Fitting a minibinder to a DUF2203 protein

How does a small protein cover a patch of oily side chains when charged groups lie in and around it? That is the chemical problem posed by this site on a DUF2203 domain-containing protein from unclassified Chloroflexota. Valine, isoleucine, methionine and phenylalanine sit among arginines and acidic residues, on a surface built from helices, a strand and nearby loops.

The target sequence: MTRFYSIDQANARLRDLGPILHKLKADRDAIADAQRALVRFRATNGNRHHAEELKAREDGIRDRVFRMERYVAQIVAWDVTLRDIETGLVDFPALVNGRQVCLCWRLGEDAIGWWHEMDAGLAGRKPLIDLA

The starting binder, 78 residues long: MTKEEREEVKREFLERLDSMKRPIIKVILLLLVGFEKDPDVSEDDKEFIREFYDFIEEQLLKKGISEEEIDEYLKSAR

This is the structural model for those sequences.
């Protein structure tokens, strides 16, 4: 059964989502930085400490991926669709006059202020005031 | 990345695929999409990212995960 959000329910969920989306972006950014540094570190000639440090860096990246998995699982459990980690873009399923639409929110926005058709995306989103 | 490194990454993924939970697979795909668009990532690395994404999709299809389910993870139009 598809769970549908009212505007008030979606706004209430943002309190839970904001911190998780910030952590996801931080982990994504940290993985990108760590991967670039790892490539440079591998290119150096090393001793026995080089091999130990290489493993520690790889383990750190792996630990961040596992942490991200837990956050994504929670978002899915709330029936929220994560569209993009970099921007923190999410969709909530909603009904308007019996028709399914998406309530659309991006990290940094104060509240739910946008919606779009199921087959549209960020470019096709409209102000919430336009809902009949 | 060398060809040997690319094949090792694919082999490691394949060895772990049966034990992977679906949310971890979504994280991997989201990271790949993000890195492919990152202007700081070299074109050579982006080529492998696209290759690895295609490889993952192929393996998921072989396990009977539908093309629709895979698309719901990442390929939705917005």
């Amino acid at each position: 059964m598809t769970r549908f959000y009212s505007i008030d329910q979606a706004n209430a969920r943002l309190r839970d989502l904001g911190p998780i989306l910030h952590k996801l972006k931080a982990d994504r950014d940290a993985i990108a930085d760590a991967q670039r540094a790892l490539v440079r570190f591998r290119a150096t000639n090393g001793n026995r400490h080089h091999a130990e440090e290489l493993k520690a860096r790889e383990d750190g990246i792996r630990d961040r991926v596992f942490r991200m998995e837990r956050y994504v699982a929670q978002i899915v459990a709330w029936d929220v669709t994560l569209r993009d980690i970099e921007t923190g873009l999410v969709d909530f399923p909603a009904l308007v006059n019996g028709r399914q639409v998406c309530l659309c929110w991006r990290l940094g926005e104060d509240a739910i202020g946008w919606w779009h058709e199921m087959d549209a995306g960020l470019a096709g989103r409209k102000p919430l005031i336009d809902l009949a | 990345m060398t060809k040997e490194e690319r094949e090792e990454v694919k082999r490691e993924f394949l060895e772990r695929l049966d034990s992977m939970k679906r949310p971890i697979i979504k994280v991997i795909l989201l990271l790949l999409v993000g890195f492919e668009k990152d202007p700081d990532v070299s074109e050579d690395d982006k080529e492998f990212i696209r290759e690895f994404y295609d490889f993952i999709e192929e393996q998921l299809l072989k396990k009977g995960i539908s093309e629709e389910e895979i698309d719901e993870y990442l390929k939705s139009a917005r």

The binder initially meets the target mainly through its second helix. Its Pro23, Ile24, Lys26 and Val27 face the target helix running through Val65 to Ala73, while its Leu30 reaches target Leu82 and Ile85. Farther along, binder Leu31 and Phe35 meet the target helix bearing Arg28 and Ile31, and binder Asp38 forms a salt bridge with target Arg36.

All structures and binding effects here are computed, and would need experiments to confirm them. Each variant is made from the running best and compared with it, beginning with the starting binder. Edits always refer to binder residues.

1. What does L31R do in the second helix? Result: it is strongly disfavored by the calculation. Leu31 nestles against target Arg28, Ile31 and Met68, whereas the arginine variant cannot be placed on the target reliably. A likely reason is that the edit pushes a positive charge into a largely nonpolar spot, right beside another arginine.

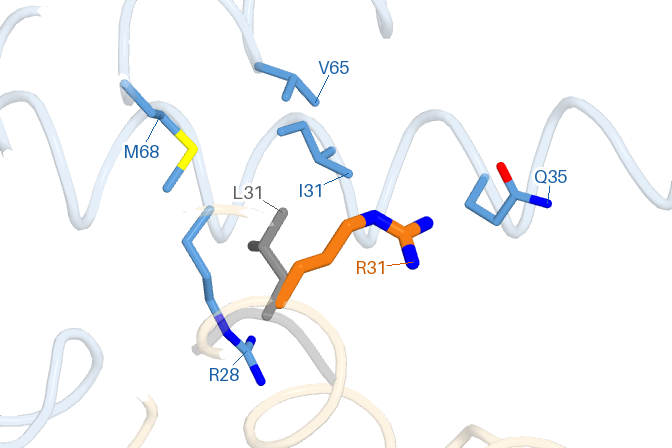
L31R overlaid on the earlier pose near target Arg28, Ile31 and Met68, with the old side chain gray, the new one orange and target residues blue. Here and below, any dashes link polar atoms that lie close in one sampled model; only those that persist from model to model count as bonds in the text.

2. How does R78L fare at the end of the binder chain? Result: predicted affinity is about the same, and the starting binder remains the running best. Neither arginine nor leucine keeps a lasting contact with the target here, so exchanging charge for a greasy side chain has little to act on.

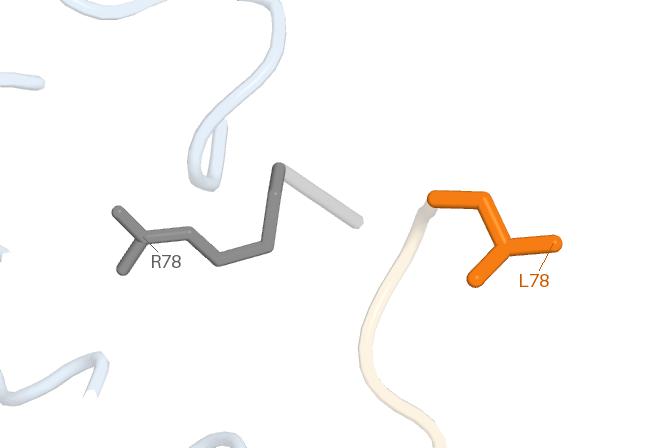
R78L, with no target residue near enough to draw.

3. What about S76P, in the same terminal loop? Result: the variant is a better predicted binder and becomes the running best. Serine and proline both only graze target Arg83. Elsewhere, however, binder Ala77 gains a backbone-to-backbone hydrogen bond with that arginine, and binder Tyr73 meets target Val76. Proline's ring restricts backbone rotation, so it may help by holding the tail in a suitable shape.

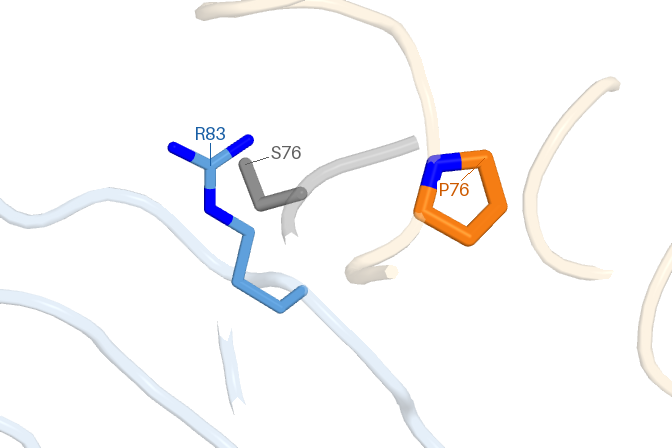
S76P beside target Arg83.

4. What happens with I24M, back in the second helix? Result: predicted affinity is higher, and Met24 joins Pro76 in the running best. Methionine touches the same target residues as isoleucine: Val65, Phe66 and Glu69. Binder Val27 regains a contact with target Glu69, while the recently gained Tyr73 and Ala77 contacts drop away. The longer, unbranched methionine plausibly molds itself more closely to this surface.

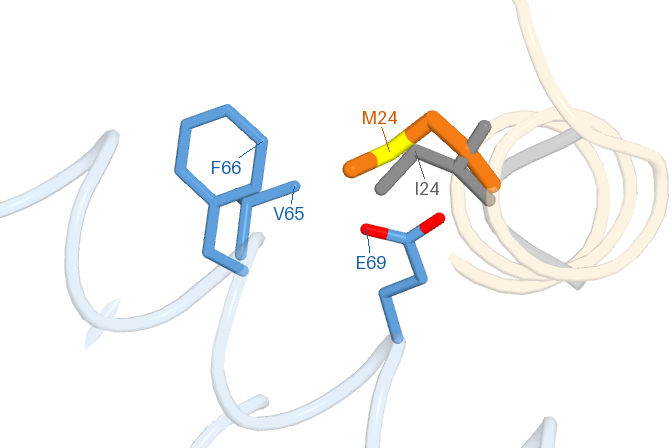
I24M with target Val65, Phe66 and Glu69.

5. How does the second helix respond to V27P? Result: this is a far poorer predicted binder. Val27 lies against target Met68, Glu69 and Val72, and with proline no dependable arrangement of the complex emerges. Proline lacks the backbone NH that a helix uses for hydrogen bonding, so it probably distorts the segment carrying most of the interface.

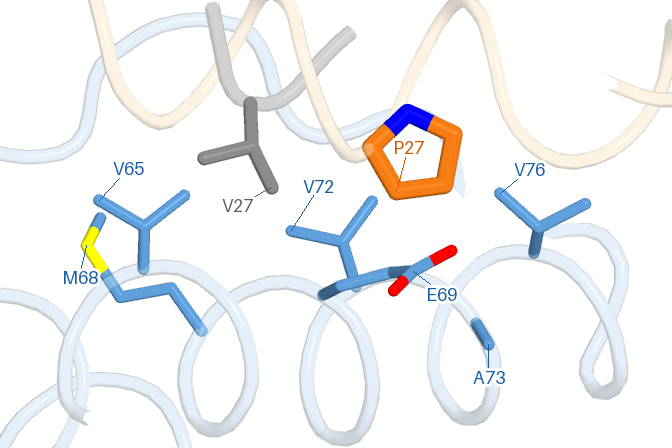
V27P overlaid on the earlier pose near target Met68, Glu69 and Val72.

6. What does V27W do at the same position? Result: predicted affinity is much lower. Valine's contacts with target Met68, Glu69 and Val72 give way to a complex whose geometry is uncertain. Tryptophan is hydrophobic too, but its double ring is probably too large for the space between the helices.

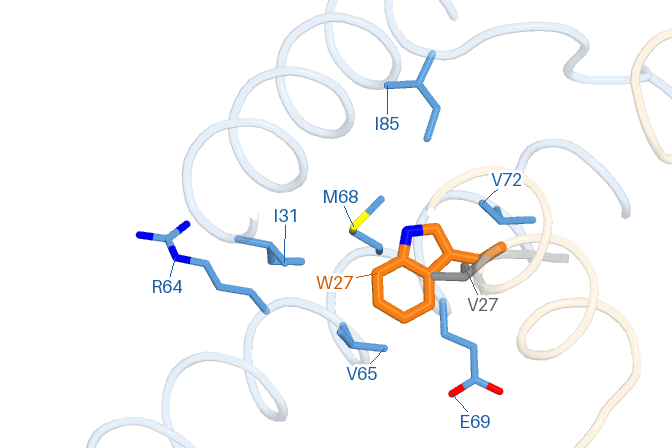
V27W overlaid on the earlier pose among target Ile31, Val65, Met68, Glu69 and Val72.

7. Does K26Y, one residue earlier, change the picture? Result: the calculation disfavors it. Lys26 touches target Val72 and Leu82 and donates a hydrogen bond to the Leu82 backbone. Tyrosine keeps such a bond and the Val72 contact, but leans on target Val76 in place of Leu82. Binder Leu31 also loses target Ile31, and binder Asp40 stops resting on target Arg36, suggesting that accommodating the ring disturbs the fit farther along.

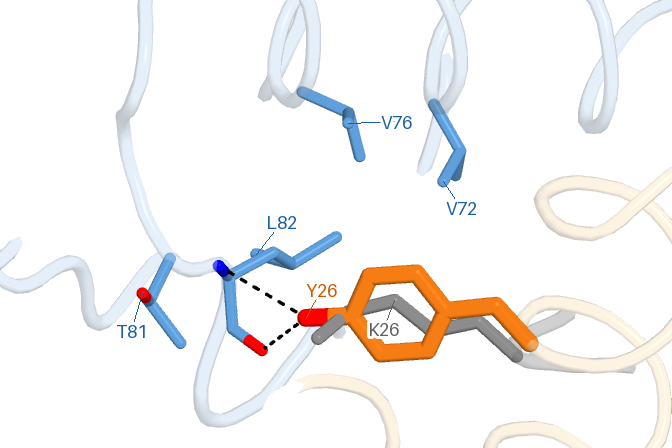
K26Y with target Val72, Val76, Thr81 and Leu82.

8. Where does M24V leave the design? Result: it is a poorer predicted binder, so methionine stays. Valine still reaches target Phe66 and Glu69 but falls short of Val65. Binder Val27 loses target Glu69 and binder Leu31 loses target Met68, although the tail's Ala77 recovers its bond to target Arg83. Taken with isoleucine, this suggests that position 24 prefers reach and flexibility to a side chain that branches near the backbone.

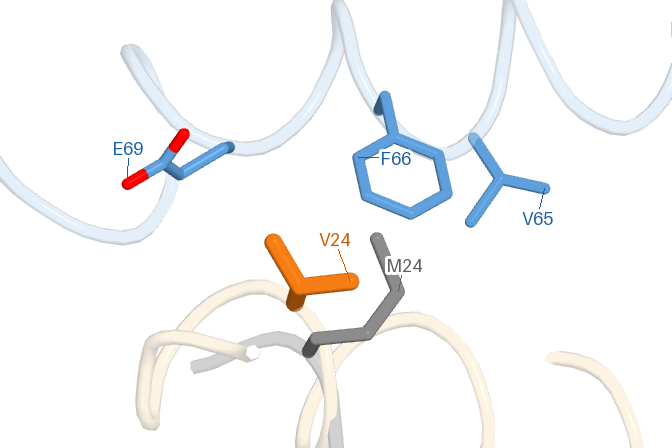
M24V facing target Val65, Phe66 and Glu69.

9. What is the effect of P76Q in the tail? Result: predicted affinity is lower, and proline is retained. In the running best, Pro76 rests against target Asp84, and glutamine does the same, so the contacts do not explain the difference. Backbone restraint is a reasonable guess, since serine and glutamine both leave the loop freer than proline does.

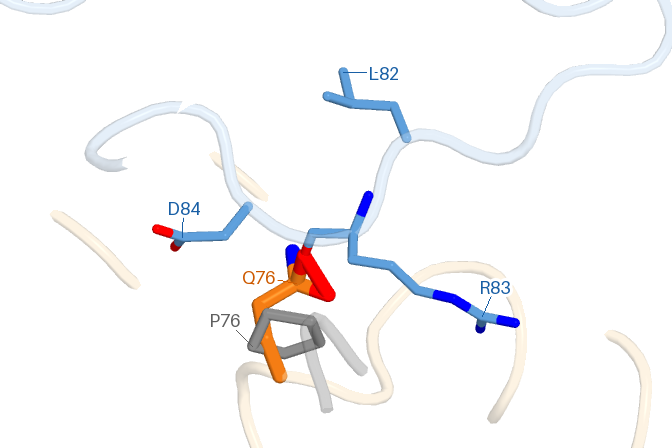
P76Q near target Leu82, Arg83 and Asp84.

10. How does K26Q compare with the lysine it replaces? Result: the calculation has no clear preference, and Lys26 stays. Glutamine keeps target Val72 but gives up both the packing and the hydrogen bond at target Leu82. Meanwhile binder Glu72 meets target Met118, and binder Ala77 bonds to the backbone of target Arg83. Either these gains compensate, or lysine's charge and hydrogen bond contribute little.

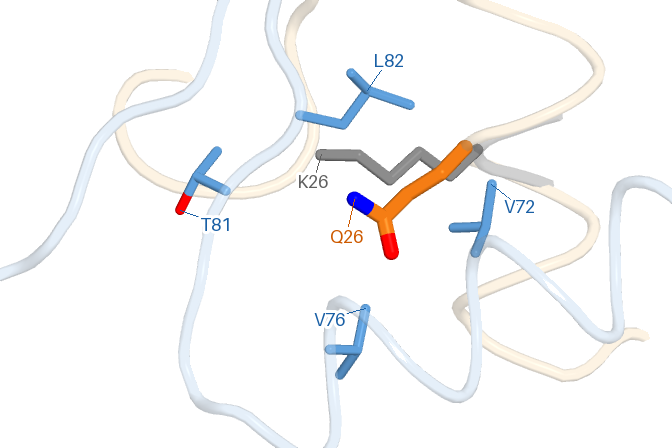
K26Q alongside target Val72, Val76, Thr81 and Leu82.

11. What comes of R78T at the chain's tip? Result: predicted affinity is essentially unchanged, so the edit is not kept. Arg78 only brushes target Leu122, and threonine finds no regular partner. The backbone bond between binder Ala77 and target Arg83 appears again, evidently without being enough to improve the design.

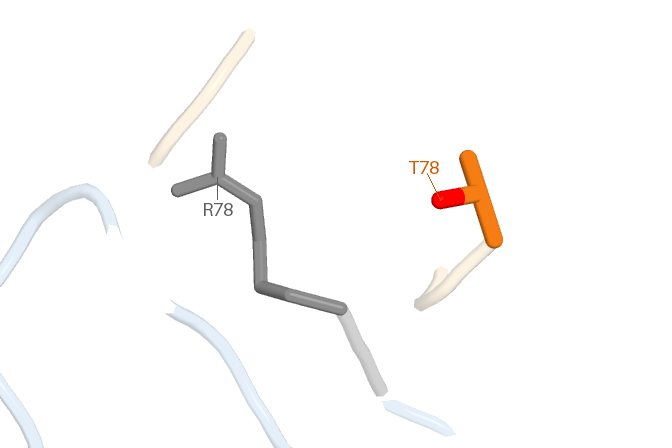
R78T, with no target residue within drawing distance.

12. What does L30F do where the second helix faces the target strand? Result: it is favored by the calculation, and the running best now carries Phe30 with Met24 and Pro76. Leucine touches target Leu82 and Ile85; phenylalanine keeps both and adds Arg83 and Asp84. Binder Ala77 also settles against target Arg83 and bonds to its backbone. The broad, flat ring probably covers the strand more fully, as even charged residues offer backbone and carbon atoms to lie against.

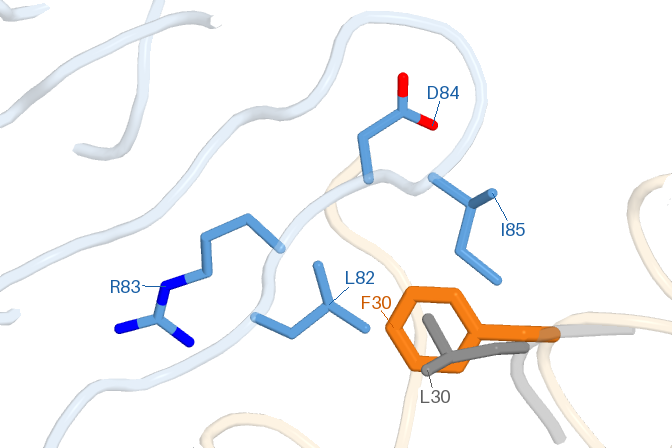
L30F with target Leu82, Arg83, Asp84 and Ile85.

13. And if that position takes an acid, F30D? Result: the variant is a much poorer predicted binder. Aspartate holds none of the ring's contacts with target Leu82 through Ile85, and the binder shifts. Its Met24 leaves target Val65 and Phe66, and its Pro23 leaves target Ala73. New contacts, including a salt bridge from binder Arg16 to target Glu69, do not make up the loss. A short, charged side chain that prefers water seems unable to anchor the helix here.

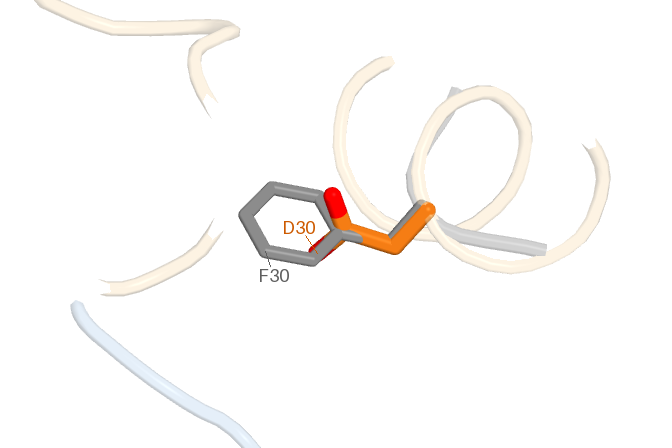
F30D, with the old binder overlaid on the new pose and no target residue near enough to draw.

14. How does P23W fare early in the second helix? Result: predicted affinity is lower. Pro23 sits against target Val72 and Ala73, and tryptophan adds Glu69 to these. Next door, however, binder Met24 loses target Val65 and Phe66. The bulky ring may gain its own contact at the price of lifting a more useful neighbor away.

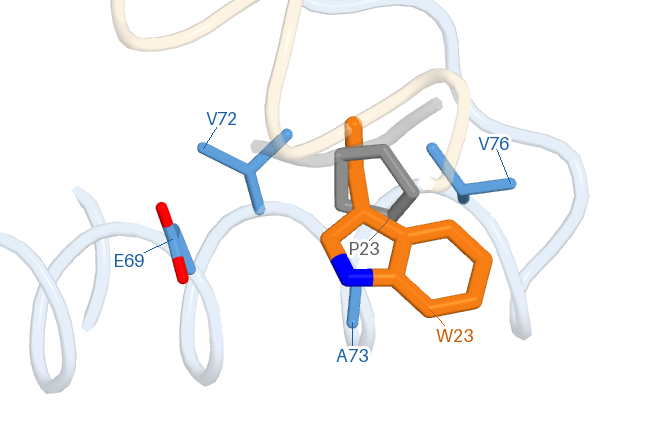
P23W near target Glu69, Val72, Ala73 and Val76.

15. What difference does the added hydroxyl of F30Y make? Result: the edit is disfavored by the calculation, and Phe30 stays. Tyrosine still lies on target Arg83, Asp84 and Ile85, and it hydrogen-bonds to the backbone of Leu82 and Arg83, but phenylalanine's packing against Leu82 is gone. A hydroxyl must shed water to enter an interface, and the new bonds may not repay that cost and the lost packing.

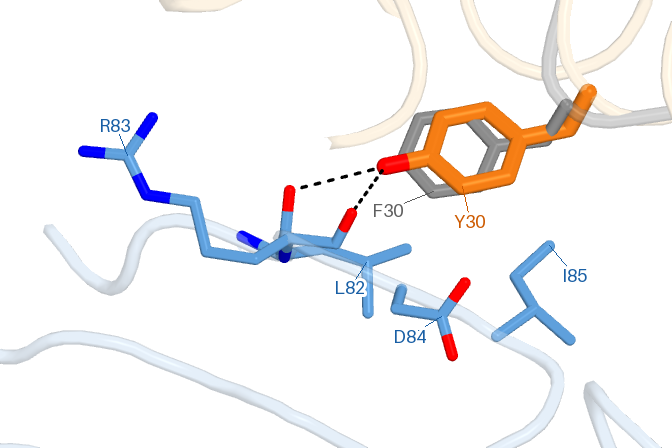
F30Y beside target Leu82, Arg83, Asp84 and Ile85.

16. What follows from V27I, which adds a single carbon? Result: it gives a poorer predicted binder. Isoleucine retains target Met68 and Val72 but loses Glu69. Binder Lys26 also parts from target Val72, and binder Leu31 from target Arg28 and Met68. Together with the tryptophan variant, this points to a tight space where extra volume pries neighboring contacts apart.

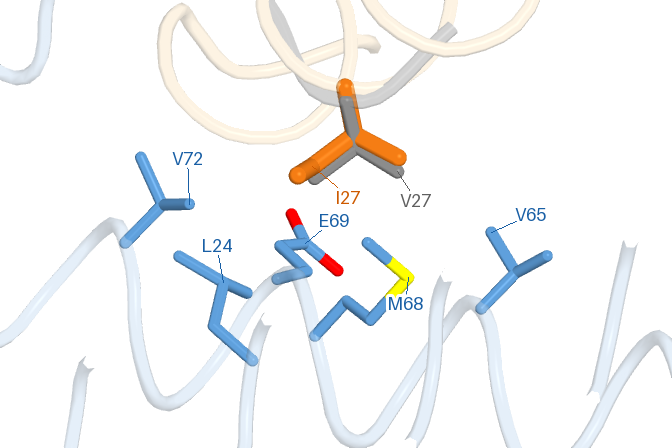
V27I among target Leu24, Val65, Met68, Glu69 and Val72.

17. What does Y73H do in the binder's fourth helix? Result: predicted affinity stays about level, and the running best keeps tyrosine. Tyr73 makes only glancing contact with target Thr81 and Met118, and histidine just skims Thr81. The position appears too peripheral for this exchange of rings to matter.

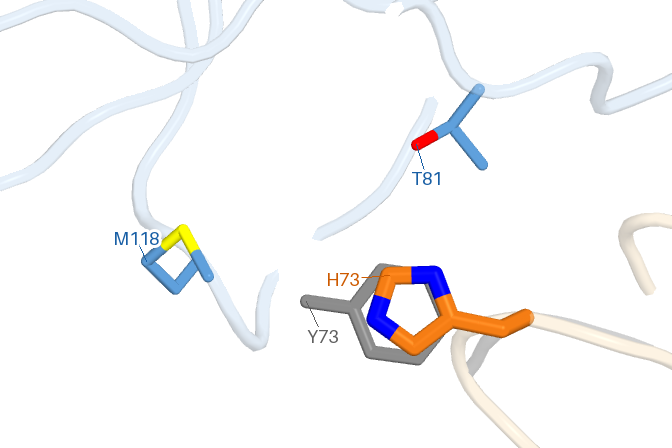
Y73H with target Thr81 and Met118.

18. How does L31D fare next to target Arg28? Result: the calculation heavily disfavors it. Aspartate forms a salt bridge with that arginine, but leucine's packing against target Arg28, Ile31 and Met68 disappears, and the binder sits differently on the target. Since both a positive and a negative residue do badly here, nonpolar packing is probably what this position supplies.

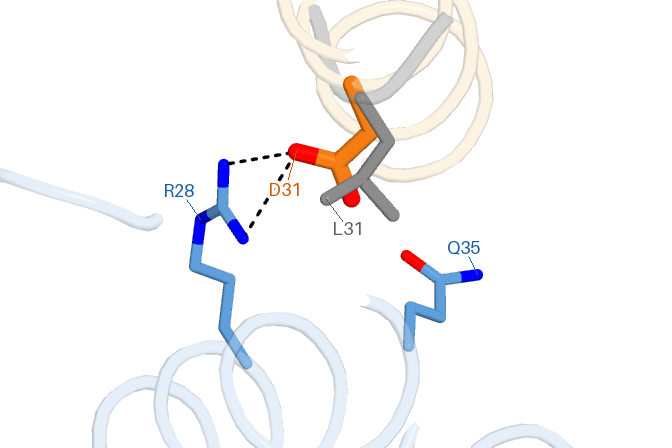
L31D near target Arg28 and Gln35, with the old binder overlaid on the new pose.

19. What happens with P23K, near target Glu69? Result: predicted affinity is lower, and Pro23 remains. Lysine keeps proline's contacts with target Val72 and Ala73 and adds Glu69 and Val76, though it forms no salt bridge. The contacts alone do not account for the decline. As tryptophan also does worse, proline's compact, rigid shape may suit this early part of the helix.

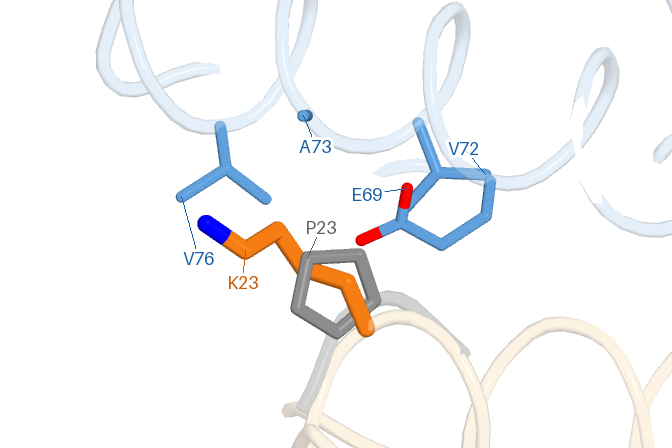
P23K with target Glu69, Val72, Ala73 and Val76.

The best design overall is I24M/L30F/S76P, a far better predicted binder than the start, with a confidently modeled interface.

Its sequence: MTKEEREEVKREFLERLDSMKRPMIKVILFLLVGFEKDPDVSEDDKEFIREFYDFIEEQLLKKGISEEEIDEYLKPAR

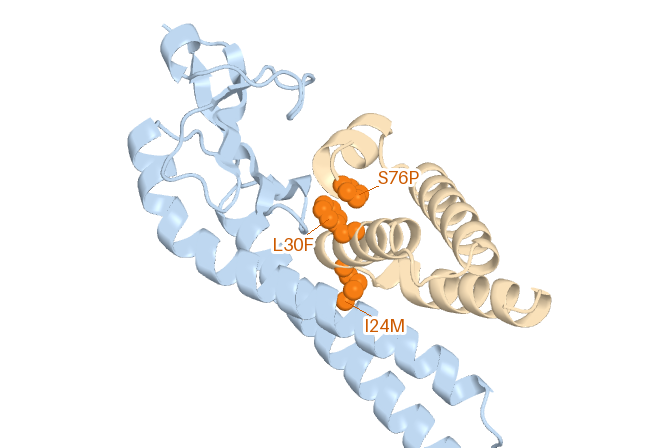
The whole final complex, with the target pale blue, the binder pale orange and the side chains changed by I24M/L30F/S76P shown as orange spheres.

So what does this target want from a binder? The predictions favor a helix with a carefully sized nonpolar face. At binder position 24, they prefer flexible methionine against target Val65, Phe66 and Glu69. Position 27 calls for small valine against target Met68, Glu69 and Val72. Position 30 does best with phenylalanine spread across target Leu82 to Ile85, and position 31 with leucine against target Arg28, Ile31 and Met68.

Around that core, the predictions favor proline at binder positions 23 and 76, and accept lysine or glutamine at 26. Polar contacts complete the modeled rim: binder Asp38 and Asp40 pair with target Arg36, while binder Glu72 and the Ala77 backbone engage target Arg83, although no variant edits those residues. Binder positions 73 and 78 are indifferent to the replacements tried.

The calculations argue most strongly against charge at 31, aspartate at 30, and proline or tryptophan at 27. They also discourage isoleucine at 27, valine at 24, tyrosine at 26 or 30, and large residues at 23. On this surface, an added hydrogen bond or salt bridge is predicted to be a poor trade when it costs the helix its close nonpolar fit.